Designing a minibinder for the sulfurtransferase GlpE

An arginine juts from a helix at this site on GlpE, a thiosulfate sulfurtransferase from Alphaproteobacteria, with a second arginine right beside it. The binder, an 86-residue helical protein, meets the site with its third and fourth helices. Nothing here is measured: the structures are computed, and every verdict on binding comes from a prediction of the interface.

The target sequence is: MNLLARIFGGKPADPDDWVEAADLAALLKSKTPPVIVDVRGPGEFSGPVGHIASARNIPLNQFPNHIAKLVAEPRALVLVCHSDRRSAAAAKMLRRAGRTKVAVLRGGMMGWRT

The starting binder is: SHADEIERLIDLLERAVDRSPASRKEKRKRKRALRRVRRQLRRARRGEIDIIDVAFALLMAAAMILPEPEVDEIADLIDEIFDASQ

This is the structural model for those sequences.
């Protein structure tokens, strides 16, 4: 089964499109890796927990300035924060703006490092 | 109501800003952000905008003010509001 189709398949708008850390690691090694957006603050992004190497930091308080560009992004999109609460809220913002296919890293960076 | 809960959280954030060690300039910036959220709350109470959009605005203001664990609690409120608005 295509992992992207399982995660991002044609389901109705549902903010519960989750990806597990192991699945995201596999997607990052694939031919069509997703765009990773880390919504943590800049200090967290550069902080001791680290960040996913390919991630783009778009802090949540700046997120509205980027919504149009993210809605138009043709690649698969995964949101990340420290846990997954802020990322889930950001996914809801994108869905309301017209992007129904967006996933959240379950467990965030806490789950990624372990 | 969700509007009443959001108002209580705005009040809590205003007090958190007042007690914080942040600079006067940063405190003014944070208070301006909270005043904008309060204006949006009044519009939502009049039915001019959706309460969920006020909740998003609250979350973004909170991210400027609070440590991450406390911001996560406000994000959970958004989930509750979003699910109830379904």
């Amino acid at each position: 089964m295509n992992l992207l189709a399982r995660i991002f398949g044609g389901k109705p708008a549902d903010p519960d499109d989750w990806v597990e850390a192991a699945d995201l690691a596999a997607l990052l090694k694939s031919k069509t890796p997703p765009v990773i957006v880390d919504v943590r603050g800049p200090g967290e992004f550069s902080g001791p927990v680290g960040h996913i190497a390919s991630a783009r930091n778009i802090p949540l308080n700046q997120f509205p300035n980027h919504i149009a560009k993210l809605v138009a992004e043709p690649r698969a999109l995964v949101l990340v924060c420290h846990s997954d609460r802020r990322s889930a809220a950001a996914a809801k913002m994108l869905r309301r703006a017209g992007r129904t296919k967006v996933a959240v890293l379950r467990g965030g960076m806490m789950g990624w490092r372990t | 109501s969700h509007a009443d809960e959001i108002e209580r959280l705005i009040d809590l954030l205003e007090r958190a800003v007042d007690r914080s060690p942040a600079s006067r300039k940063e405190k003014r910036k944070r208070k301006r952000a909270l005043r904008r959220v309060r204006r949006q709350l009044r519009r939502a109470r009049r039915g001019e905008i959706d309460i969920i959009d006020v909740a998003f605005a609250l979350l973004m203001a909170a991210a400027m003010i609070l440590p991450e664990p406390e911001v996560d609690e406000i994000a959970d409120l958004i989930d509750e509001i979003f699910d109830a608005s379904q």

Each mutant is made from the best design so far and compared with it. Changes always refer to the binder.

Binder Met60, in helix 3, rests against the target's Asn61 and Pro64. Can you say whether p.Met60Phe raises predicted binding? It doesn't; it lowers it, and methionine stays. The ring touches target Pro64 and Met93, the binder shifts, and binder Met64 loses contact with Asn61. A flexible chain probably fits this surface more easily than a rigid ring.

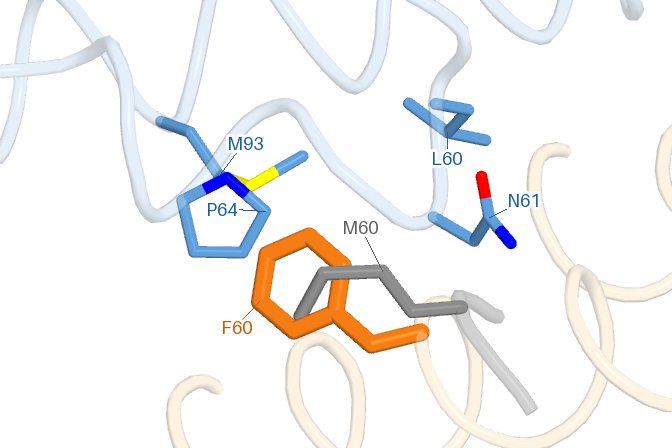
The change p.Met60Phe near target Leu60, Asn61, Pro64 and Met93, with the old side chain gray, the new one orange and target residues blue. The close-ups each come from a single predicted structure, whose polar contacts are dashed; the text follows the consensus of the predictions, so the two can differ.

Binder Asp72, in helix 4, hydrogen-bonds to target Ser83, lies against Arg85 and forms a salt bridge with Arg86. What would you predict p.Asp72Ser does to target engagement? Probably much weaker engagement, so aspartate is kept. The mutant cannot be placed on the target with confidence. Serine is shorter and uncharged, which suggests that the carboxylate beside the two arginines is an anchor.

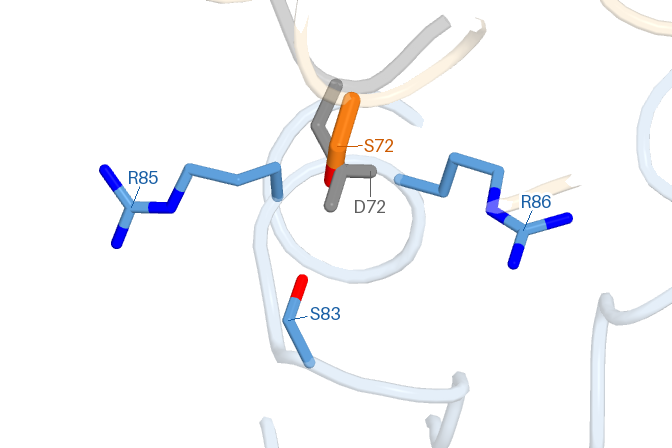
The change p.Asp72Ser, laid onto the earlier design's pose, with target Ser83, Arg85 and Arg86.

Binder Lys31, in helix 2, has no lasting contact with the target. In helix 4, Asp76 lies against target Arg85 in a salt bridge, and Phe82 leans on Lys92. Will p.Lys31Arg, p.Asp76Leu and p.Phe82Tyr together let the modelled binder engage more strongly? Yes, more strongly, and all three are carried forward. Arg31 makes no lasting contact either, Leu76 lies on Arg85 without the salt bridge, and Tyr82 still meets Lys92. The carbon stems of arginine and lysine can suit nonpolar partners, but no single change can be credited.

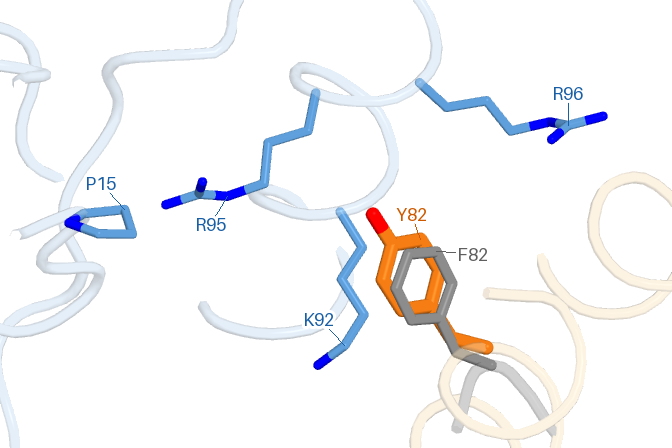
The change p.Phe82Tyr with target Pro15, Lys92, Arg95 and Arg96.

Binder Ala75, in helix 4, sits against target Arg85. Does p.Ala75Gln do anything to predicted binding at all? Yes, it weakens it greatly, and alanine remains. No reliable binding arrangement emerges. The helix likely passes so close to the target here that glutamine has nowhere to go.

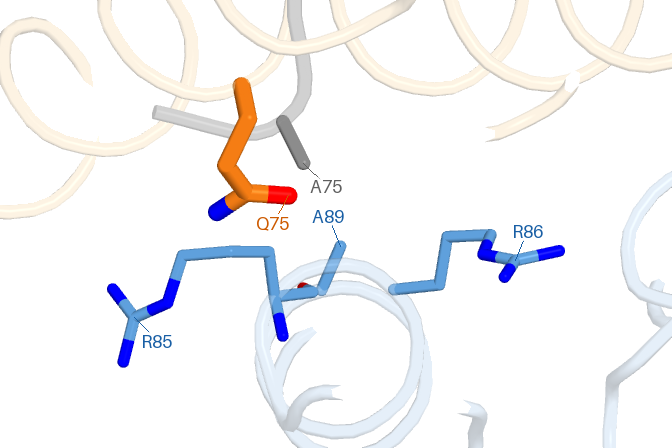
The change p.Ala75Gln, laid onto the earlier design's pose, with target Arg85, Arg86 and Ala89.

Binder Glu14, in helix 1, makes no consistent contact with the target. Before p.Glu14Asp goes on an order sheet, is it expected to hurt binding? No, it is essentially neutral, and the best design so far stands. Aspartate keeps the charge and also stays clear of the target, so the interface presumably does not notice.

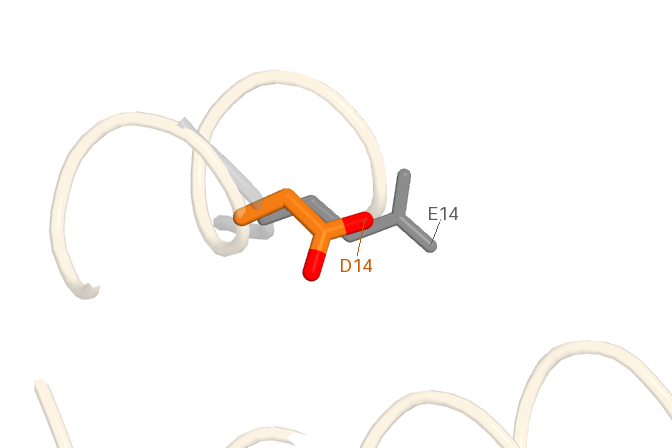
The change p.Glu14Asp, with no target residue close enough to be drawn.

Binder Asp50, in a loop, lies against target Arg96 in a salt bridge, and Phe56, in helix 3, covers Lys92 and Met93. Glu68, in helix 4, touches Arg86 and the like-charged Glu44. Do p.Asp50Tyr, p.Phe56Leu and p.Glu68Thr together raise predicted binding? They don't; they lower it, and none is kept. Tyr50 only grazes Arg96, and Leu56 holds Met93 but not Lys92. Thr68 hydrogen-bonds to Glu44 and still touches Arg86, while binder Ala63 gains contact with target Leu60. The lost salt bridge and ring may outweigh those gains, though the effects cannot be separated.

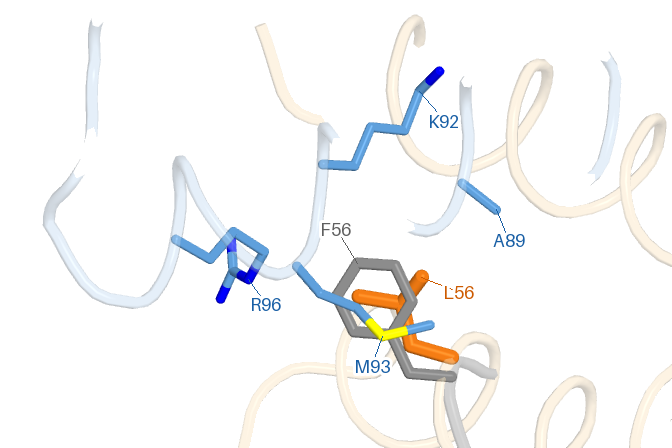
The change p.Phe56Leu with target Ala89, Lys92, Met93 and Arg96.

Binder Ala75 still sits against the positively charged Arg85 of the target. What consequence would you predict for p.Ala75Asp? Probably far weaker engagement, and the change is dropped. As with glutamine, the complex cannot be modelled with confidence. Even a complementary charge does not compensate, which points to a lack of room for larger polar groups.

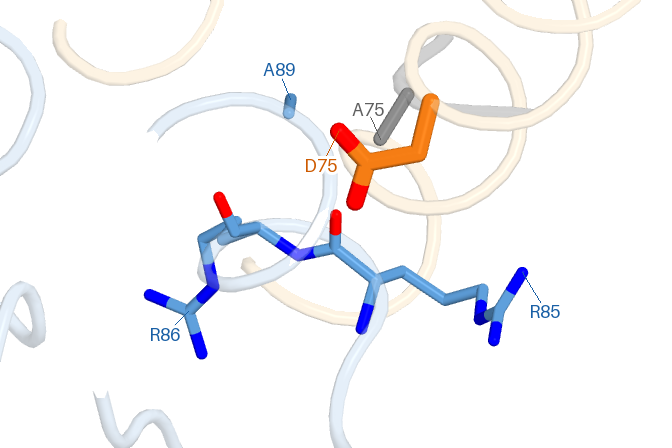
The change p.Ala75Asp, laid onto the earlier design's pose, with target Arg85, Arg86 and Ala89.

Binder Glu68 touches target Arg86 and brings its negative charge close to that of Glu44. Will p.Glu68Ala let the binder engage more strongly in the model? Yes, more strongly, and this mutant becomes the best design so far. Alanine just brushes both residues, and binder Met60 loses contact with Asn61. Relief from repulsion by Glu44 is plausibly worth more than the contacts given up.

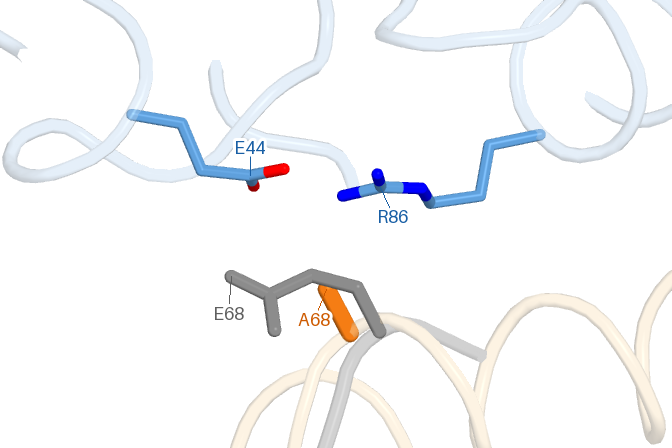
The change p.Glu68Ala with target Glu44 and Arg86.

In binder helix 3, Asp53 forms a salt bridge with target Arg96, and Met60 now rests on Pro64 and Met93. In helix 4, Val71 touches Arg86. Do p.Asp53Glu, p.Met60Phe and p.Val71Ile together do anything to computed binding? Yes, they weaken it, and all are discarded. Each new residue keeps the same partners, with Glu53 also lying against Arg96, so the contacts do not explain the loss. Phe60 is a suspect because it fared worse alone, but the other two may contribute.

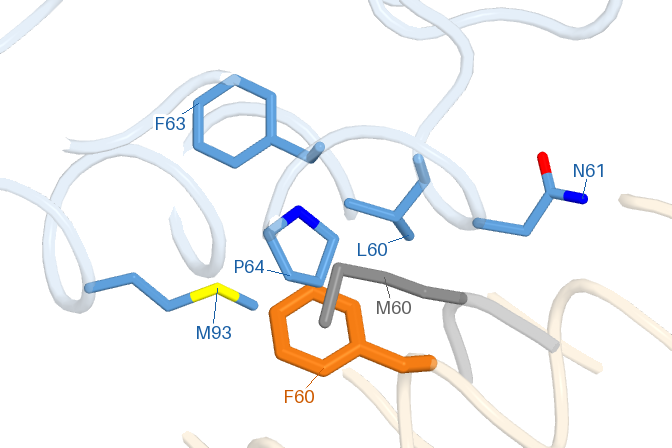
The change p.Met60Phe with target Leu60, Asn61, Phe63, Pro64 and Met93.

Binder Ala63, in helix 3, touches target Leu60 and Asn61. Before anyone orders p.Ala63Pro, is it predicted to hurt binding? No, it comes out about even, and alanine is retained. Proline meets only Asn61, while binder Leu59 gains contact with Met93. Proline often disrupts helices, but this position lies near the end of one, where it may be easier to accommodate.

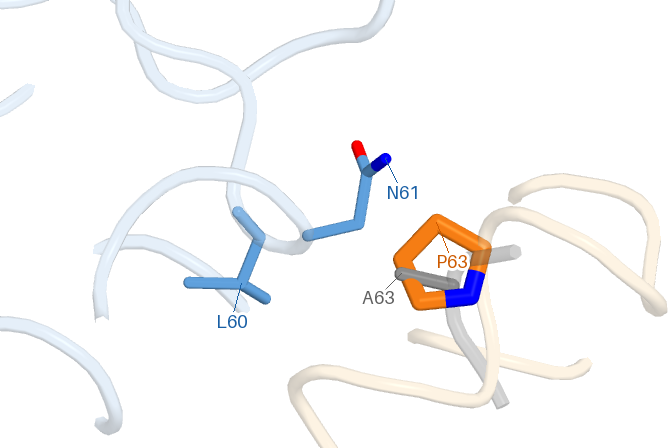
The change p.Ala63Pro with target Leu60 and Asn61.

Binder Asp79, in helix 4, forms a salt bridge with target Lys92. Can you say whether p.Asp79Asn raises predicted binding? It does, and the change is carried forward. Asparagine hydrogen-bonds to the target backbone at Arg85 and Ala89 and nestles against Ala88, Ala89 and Lys92. Binder Ala75 now also touches Arg86, and binder Asp83 takes over the salt bridge to Lys92, though it comes near the like-charged Asp16 of the target. An amide can donate hydrogen bonds, as a carboxylate cannot, and probably sits more comfortably against these alanines.

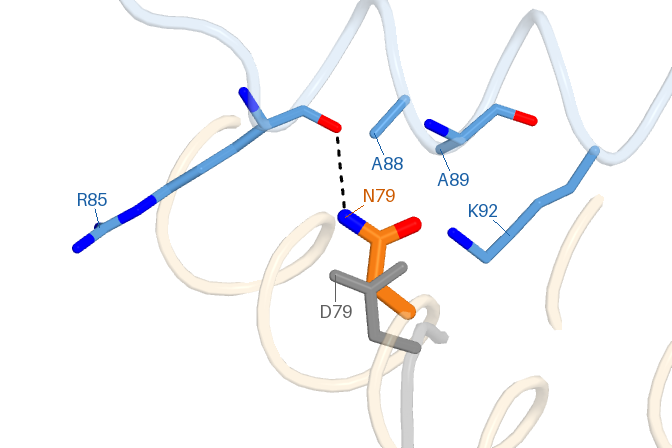
The change p.Asp79Asn with target Arg85, Ala88, Ala89 and Lys92.

Binder Glu73, in helix 4, makes a salt bridge with target Arg85. What do you predict for engagement after p.Glu73Asp? Probably no change, so glutamate stays. The shorter acid makes the same salt bridge, perhaps because the long arginine can adjust to either.

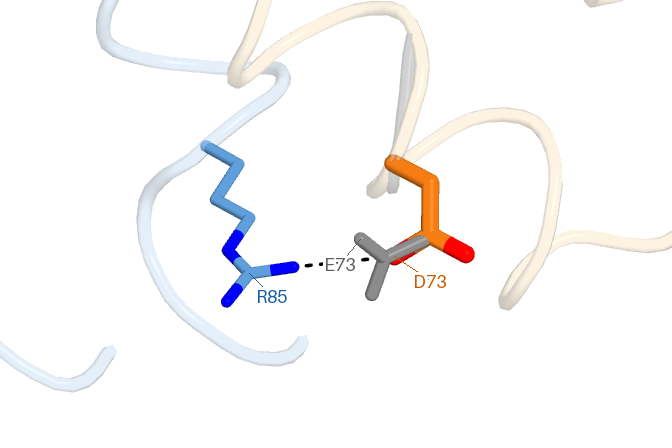
The change p.Glu73Asp with target Arg85.

Binder Ala68 makes only glancing contact with target Glu44 and Arg86. Will p.Ala68Tyr let the modelled binder engage more strongly? No, less strongly, and alanine is kept. Tyrosine lies against target Gly41 and Glu44, and binder Asn79 adds a hydrogen bond to Lys92. The added contacts do not account for the decline. The ring may crowd this corner, where alanine has now outperformed both glutamate and tyrosine.

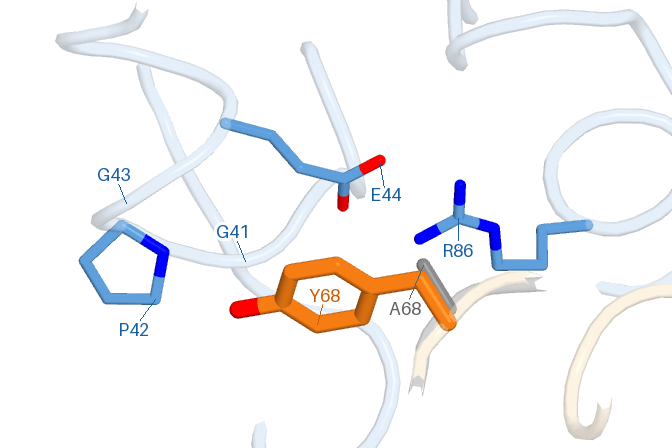
The change p.Ala68Tyr with target Gly41, Pro42, Gly43, Glu44 and Arg86.

Binder Ile52, in helix 3, leans on target Arg96. Does p.Ile52Val do anything to predicted binding? Not really, it is neutral, and the best design so far is unchanged. Valine still reaches Arg96, and binder Asn79 again hydrogen-bonds to Lys92. Isoleucine's extra carbon appears to add little.

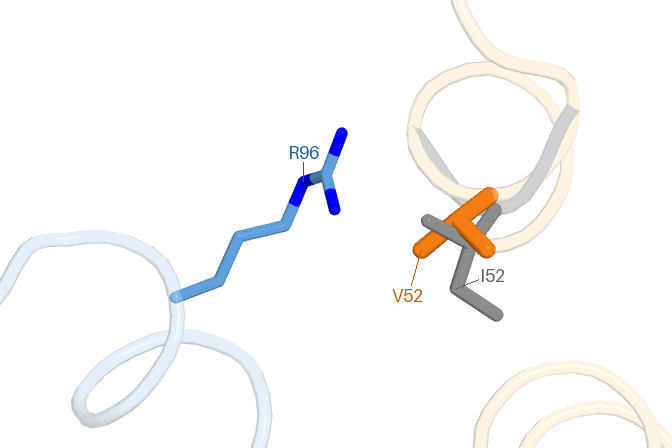
The change p.Ile52Val with target Arg96.

Binder Asp53 pairs with target Arg96, Ala75 sits against Arg85 and Arg86, and Leu76 lies on Arg85. Before p.Asp53Ser, p.Ala75Gly and p.Leu76Ile are ordered together, are they expected to hurt binding? Yes, predicted binding suffers badly, and none is carried forward. Ser53 and Gly75 have no lasting target contact, and Ile76 touches Phe8 and Arg85. As the binder shifts, its Phe56 leaves Arg96, its Ala63 leaves Asn61 and its Asp83 moves away from Asp16. Hydrogen bonds from binder Asp72 to Ser83 and from Asn79 to Lys92 appear. The lost salt bridge, the missing methyl group and glycine's tendency to loosen a helix could all contribute.

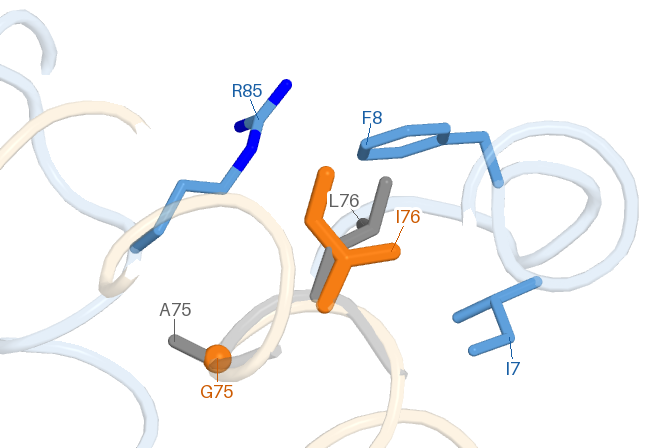
The changes p.Leu76Ile and p.Ala75Gly, with the old binder laid onto the new pose, beside target Ile7, Phe8 and Arg85.

Binder Leu76 lies against target Arg85. Can you say whether p.Leu76Trp raises predicted binding? It doesn't; binding is flat, and leucine stays. Tryptophan also rests on Arg85, binder Glu73 loses its salt bridge to that arginine, and Asn79 gains a hydrogen bond to Lys92. There seems to be room for a large ring, but no net benefit.

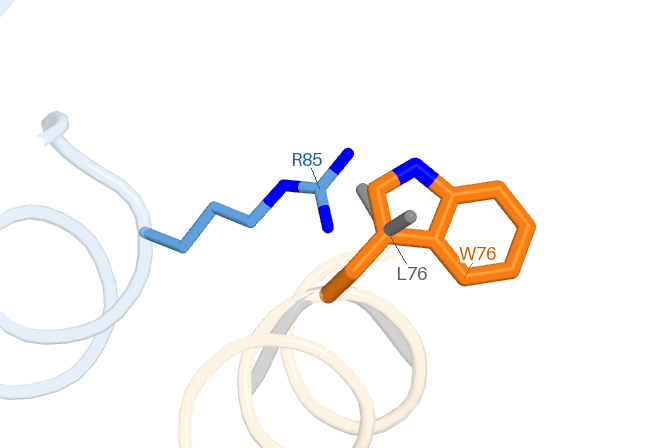
The change p.Leu76Trp with target Arg85.

The best design overall carries p.Lys31Arg, p.Glu68Ala, p.Asp76Leu, p.Asp79Asn and p.Phe82Tyr. It is predicted to bind far better than the starting design, and its interface is modelled with confidence.

Its sequence is: SHADEIERLIDLLERAVDRSPASRKEKRKRRRALRRVRRQLRRARRGEIDIIDVAFALLMAAAMILPAPEVDEIALLINEIYDASQ

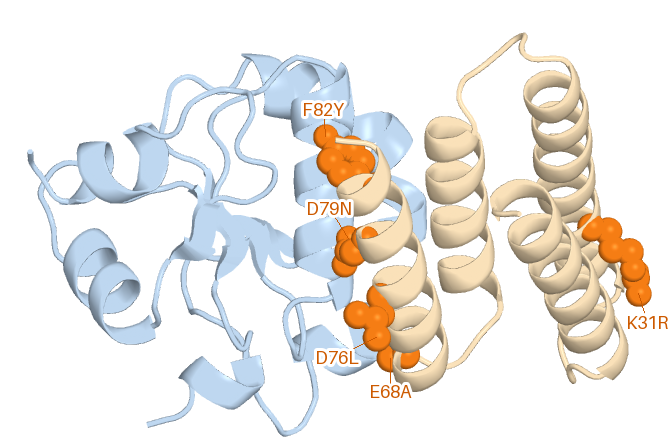
The whole final complex, with the target pale blue, the binder pale orange and side chains that differ from the start as orange spheres.

Against this target, the predictions favor a helix held close to Arg85 and Arg86, with aspartate at binder position 72 and alanine at 75. They favor asparagine at 79 for bonding to the target backbone, and a small, uncharged residue at 68, beside Glu44. Either acid serves at 73, and leucine or tryptophan at 76. Target Lys92 is met by Tyr82 and Asp83, although their separate contributions are untested.

Along binder helix 3, the predictions favor flexible methionine at 60, against target Pro64 and Met93, and accept isoleucine or valine at 52. They lean toward keeping Phe56 over Lys92 and Met93, and Asp50 and Asp53 at Arg96, though those positions change only in combination. They argue against removing the acid at 72, putting larger polar groups at 75, placing glutamate or tyrosine at 68, and using phenylalanine at 60. Although the site is rich in positive charge, the modelled benefit of an acid depends on exactly where it sits.